User: I have a 94-residue minibinder for a DUF5758 domain-containing protein from Eubacteriales. How does it sit?

Target: MKVLVFFKLYCPETGAFIGYKKCFNFRMVQLLIPSDAKRVSATSNACRCDKAKVLSITSIDGRESFKSARAYADENFIYIVGETIVAEDFNENRWKESTTGIHFFLTREEAIGYL

Starting binder: MSEEEKRLLKRAEEAVKELEELAKEIEKEYNIEIPEIKAEIAKDFKGRLIIRVALSAEILDENGKPKDSLYINSSYKEEPNPKEMIDIIKKFLQ

Modelled complex:
């Protein structure tokens, strides 16, 4: 029997993994959270990490690809395919869900329903 | 089991089989082990049926010892995409 760990803490506690974030203009950002990234989740399916690499950006249905996407967040940040983002002021307190860091979900479907 | 669930389960089983075949090819070309591939029928936040496909991989060093791990969990409304999941692995190994 193979076991998927995602339902315990919503994000893997070790290793690299994939996360998703919806941005302006219905663009889906696919993130690689590297193995040395700090990662937390609290009481919901929303997760945060201190660093991530942008692997791809697509339309919601995956049929179109884009090079960039503008974040909804207050910072008005732009994700660019191939770039690594580091949140140097990352707050490791898992119980502060709306604090600093790169916010993401484990699946596209969860990210679609974020807003 | 509803007819929709049976149809999606069949697509999930076909996707896992294809992904297992592609994973064997990746294991031949890269220092990687992919011990776990599975799928399930799940519900999104609106209660609609979806297919979830998950893959766990171990990246090995030149001595065959684990040096990293990779977890991919993708959701699909109707048609899983095993080649997309393989592309993610290849991007990770670059």

Reply: The binder's strand 3 pairs with a target strand, S69 and Y71 making backbone hydrogen bonds to target A16 and I18. From helix 2, binder I88 and F92 cover target A16, I18, Q30 and L32, while binder loop residues F45 and I50 meet a target helix at G113 and E109. All structures and binding effects here, however plausible, are only predictions.

User: What does E36D/S69Y/F92Y do?

Reply: It scores about level with the start, which remains the baseline. On the binder, Y92 keeps phenylalanine's contacts with target A16 and L32 and adds a hydrogen bond to target S35, without net gain. Binder Y69 retains the backbone pairing, and position 36 makes no steady contact.

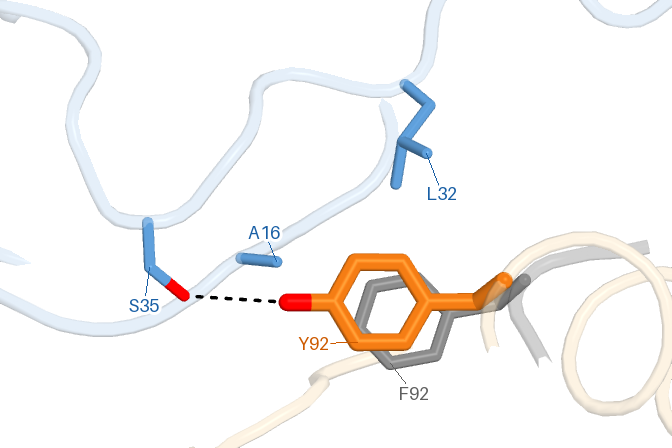
F92Y near target A16, L32 and S35, with the old side chain gray, the new one orange and target residues blue. In every panel, a dashed line is a polar contact in that particular model; the text counts only contacts that most of the models share.

User: And K38L/I88V?

Reply: It underperforms in silico, with no reliable pose. Valine may be too short to replace binder I88 against target I18 and Q30, though K38L, in strand 1 and off the interface, could also contribute.

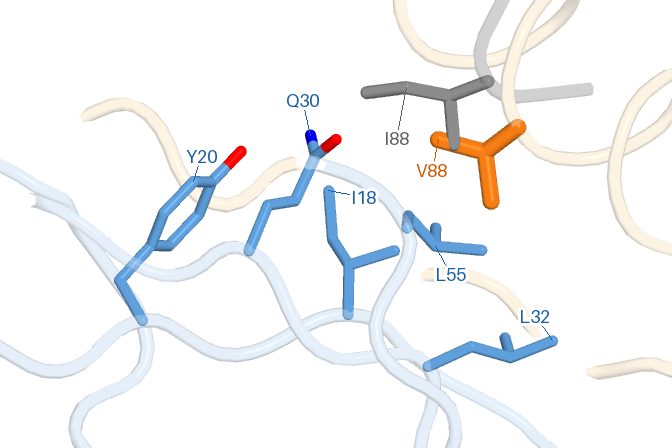
I88V with target I18, Y20, Q30, L32 and L55.

User: What about I50L?

Reply: It is predicted to improve binding and becomes the baseline. Both side chains lie against target E109, so the contacts leave the gain unexplained. Leucine's branching may better fit glutamate's nonpolar stem.

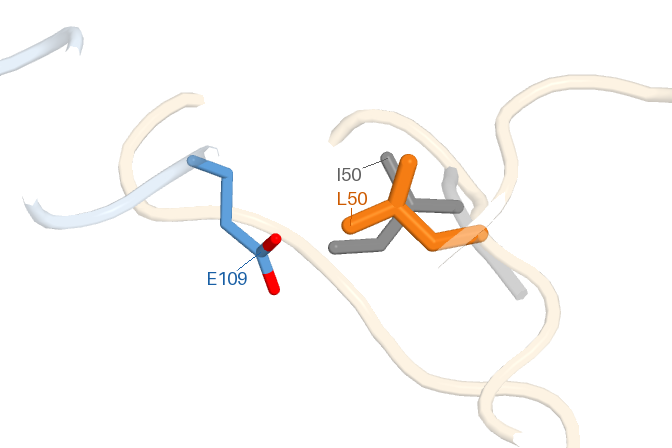
I50L beside target E109.

User: How does E20R/L70M fare?

Reply: It scores far below the baseline and has no trustworthy pose. Binder L70 rests on target A16, where flexible methionine might hold less well. The charge reversal in helix 1, away from the interface, is an inseparable second suspect.

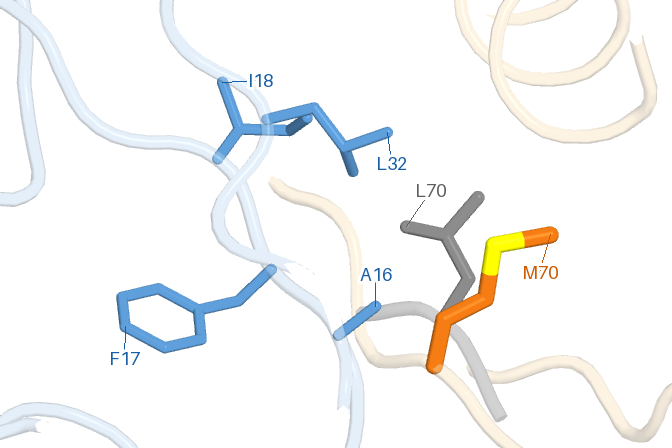
L70M, overlaid on the earlier pose, with target A16, F17, I18 and L32.

User: And Y76W?

Reply: That is computed to be strongly unfavorable, leaving the placement uncertain. Binder Y76, in strand 3, has no steady target contact to lose, so perhaps the larger ring crowds its surroundings.

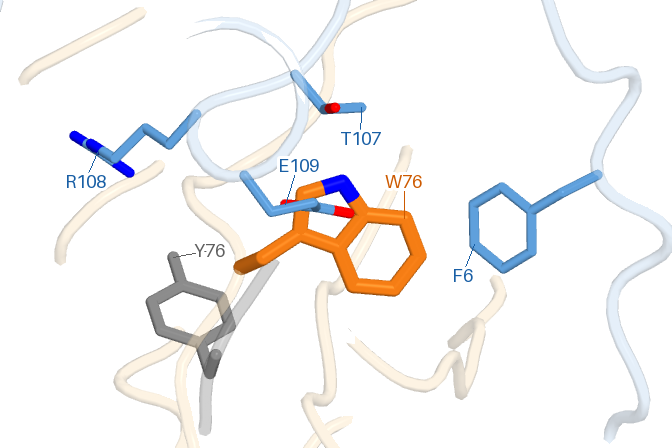
Y76W, overlaid on the earlier pose, near target F6, T107, R108 and E109.

User: What happens with F45Y/S74M?

Reply: The score is essentially unchanged, so the baseline stays. The pose differs, however: binder residue 45 moves from target G113 to S44 and N45, and binder 74 trades a faint touch on target Y20 for packing against I18.

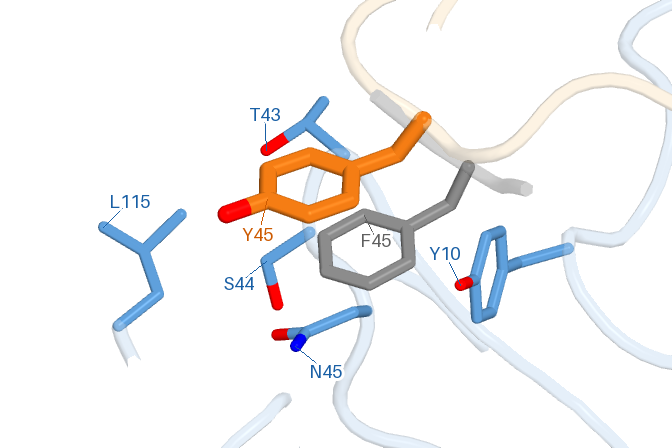
F45Y, with the old binder overlaid on the new pose, among target Y10, T43, S44, N45 and L115.

User: And E40W/L70I?

Reply: It ties with the baseline in silico and is not kept. Isoleucine preserves binder position 70's hydrophobic contact with target A16, and W40 in strand 1 finds no steady partner. Binder K91 loses its hydrogen bond to the target L55 backbone.

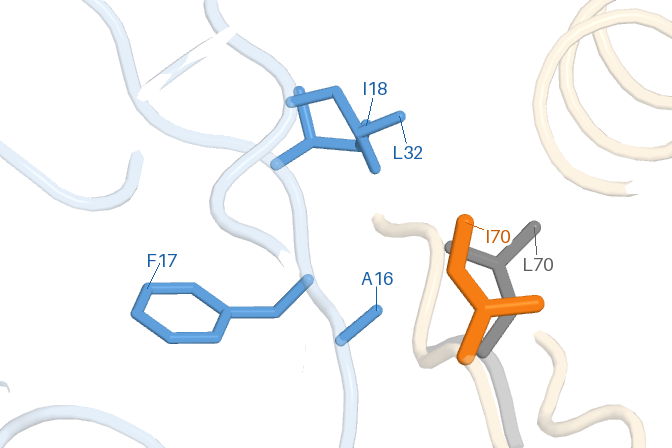
L70I with target A16, F17, I18 and L32.

User: What about F45Y/K83Q/K91I?

Reply: This design outperforms the baseline in silico and replaces it. Binder Y45 now covers target I112 as well as G113, whose lack of a side chain leaves room for a ring. In helix 2, I91 gives up lysine's hydrogen bond to target L55 but nestles against L55 and K53, while Q83 makes no steady contact. Broader nonpolar packing may help, though no substitution is isolated.

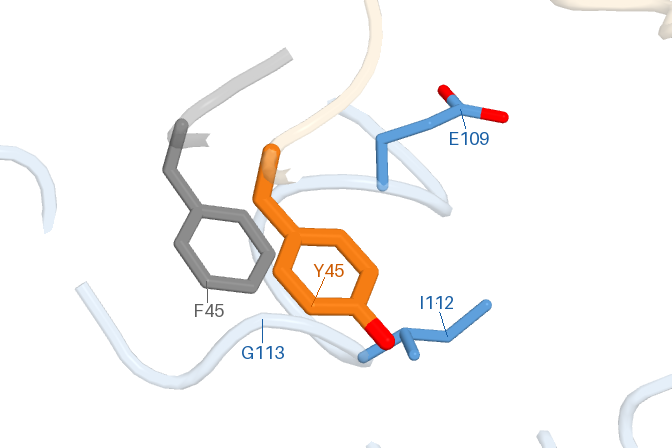
F45Y with target E109, I112 and G113.

User: How does Y71D do?

Reply: It is far inferior by the score. Binder residue 71 still bonds to the target A16 backbone, but the pose changes. Aspartate lacks the ring and is a poor strand former, which may undermine the pairing.

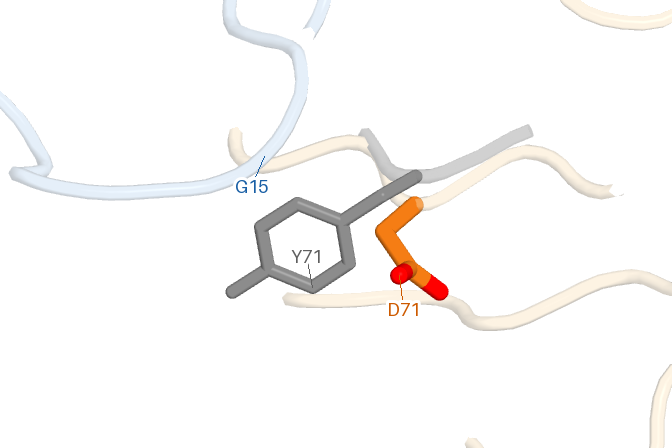
Y71D near target G15, with the old binder overlaid on the new pose.

User: And S75G/I88M?

Reply: It is predicted to impair binding severely, and no dependable pose emerges. Glycine removes the binder hydroxyl that bonds to target E109 and may loosen strand 3. Methionine alters binder I88, which lies against target I18 and L55. Either could be responsible.

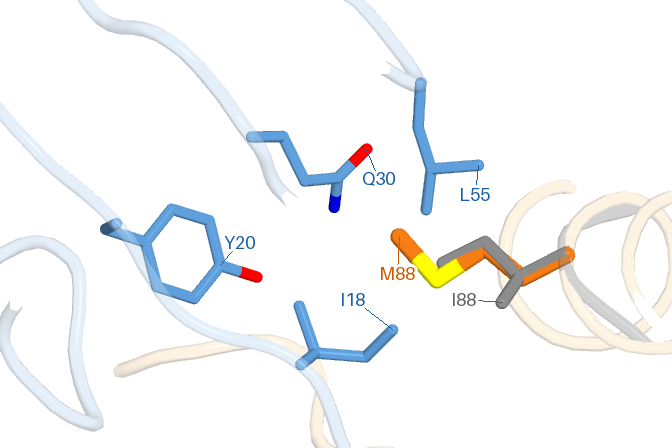
I88M, overlaid on the earlier pose, with target I18, Y20, Q30 and L55.

User: What does S69H/S74M give?

Reply: It scores above the baseline, and both substitutions carry forward. Binder H69 keeps the backbone bond to target A16, and M74 only grazes target Y20 and Q30. Nearby, binder Y71 regains contact with target P12 and binder N73 gains a backbone hydrogen bond to target Y20, suggesting a better-seated strand.

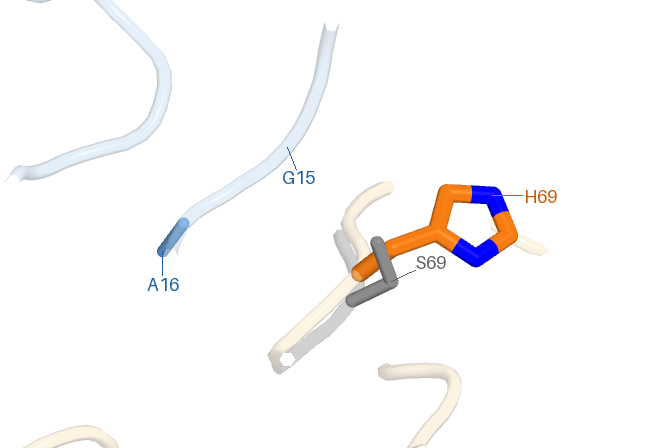
S69H beside target G15 and A16.

User: And M74H/S75H?

Reply: It underperforms badly in silico. The pose changes, with binder H74 contacting target I18 and hydrogen bonding to Y20. Binder H75 meets target L106 and T107, abandoning serine's bond to E109. Two rings may be too bulky for the earlier arrangement.

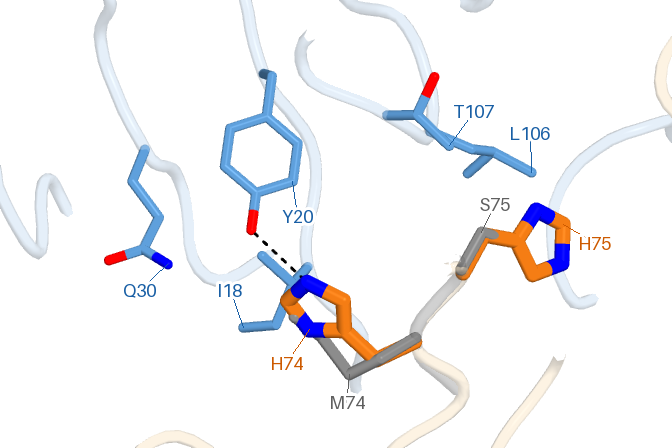
M74H and S75H, with the old binder overlaid on the new pose, near target I18, Y20, Q30, L106 and T107.

User: What about I72D?

Reply: The design scores far below the baseline. Binder I72 sits against target I18, whereas aspartate scarcely reaches it and the pose shifts. A charge probably suits this hydrophobic spot poorly.

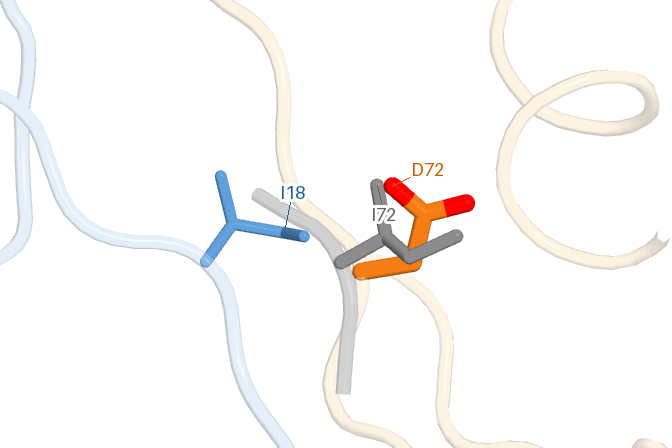
I72D beside target I18.

User: How does E33K/A42P/S56T fare?

Reply: It is computed to be favorable and becomes the baseline. Binder P42 just brushes target E109, while K33 and T56, like their predecessors, make no steady contact. The interface explains little here. Proline might stiffen its loop, and threonine might stabilize strand 2.

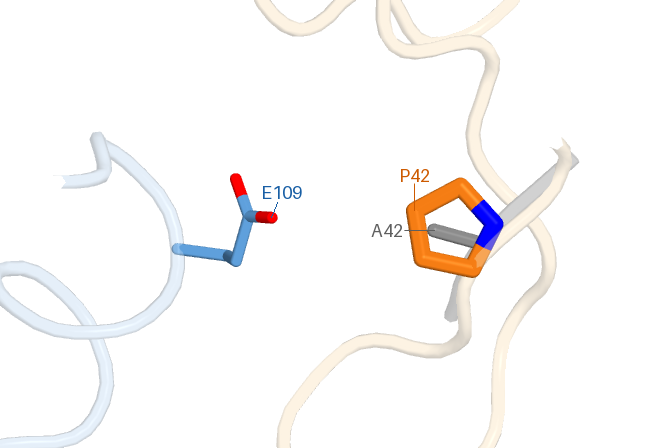
A42P near target E109.

User: And R48N/K77A?

Reply: It is superior by the score and is kept. Neither binder loop position steadily touches the target before or after. Two positive charges go, but the contacts offer no explanation.

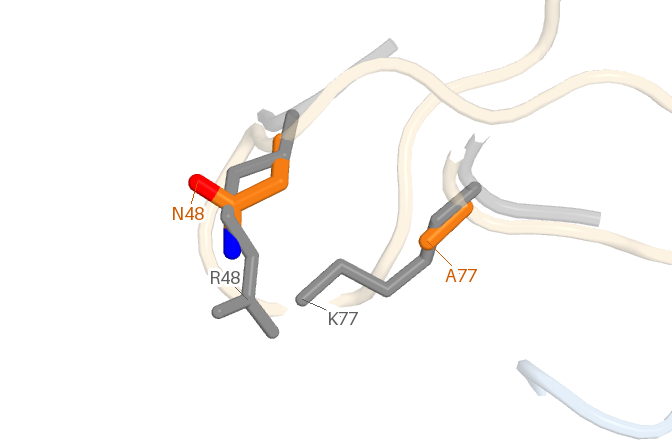
R48N and K77A, with no target residue close enough to draw.

User: What about R52H/I91E/F92N?

Reply: It is computed to be highly unfavorable. In binder strand 2, H52 reduces a salt bridge with target E109 to a hydrogen bond. Binder E91 exchanges contact with target L55 for a salt bridge to K53, and N92 hardly reaches target A16 and L32. Binder Y71 and N73 also lose hydrogen bonds to the backbones of target I18 and L106. The new charge pair apparently cannot offset these losses.

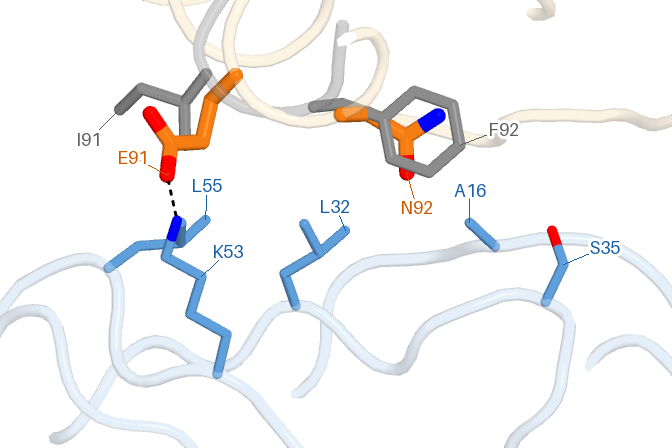
F92N and I91E with target A16, L32, S35, K53 and L55.

User: Which design is best overall, and what does this target want?

Reply: The best carries E33K/A42P/F45Y/R48N/I50L/S56T/S69H/S74M/K77A/K83Q/K91I. It scores far above the start, with a confidently predicted interface.

Final binder: MSEEEKRLLKRAEEAVKELEELAKEIEKEYNIKIPEIKAEIPKDYKGNLLIRVALTAEILDENGKPKDHLYINMSYAEEPNPQEMIDIIKIFLQ

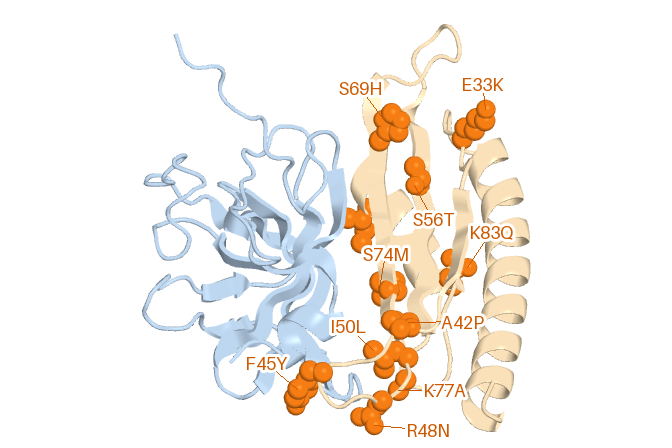
The final complex, with the target pale blue, the binder pale orange and side chains that differ from the start as orange spheres.

The predictions favor a binder strand paired with target A16, I18 and Y20 through the backbones of residues 69, 71 and 73. That strand does well with leucine or isoleucine at 70, tyrosine at 71 against target P12 and F17, and isoleucine at 72 against target I18. Helix 2 supplies hydrophobic cover, with I88 and I91 on target L55 and an aromatic residue at 92 over target A16 and L32.

At the target helix, the favored arrangement has binder Y45 over I112 and G113, and surrounds target E109 with binder L50, the positive R52 and the small hydroxyl side chain of S75.

The predictions argue against aspartate at binder 71 or 72 and tryptophan at 76. Less certainly, since these substitutions come in groups, they discourage replacing binder R52, S75 or I88, or making 91 and 92 polar together.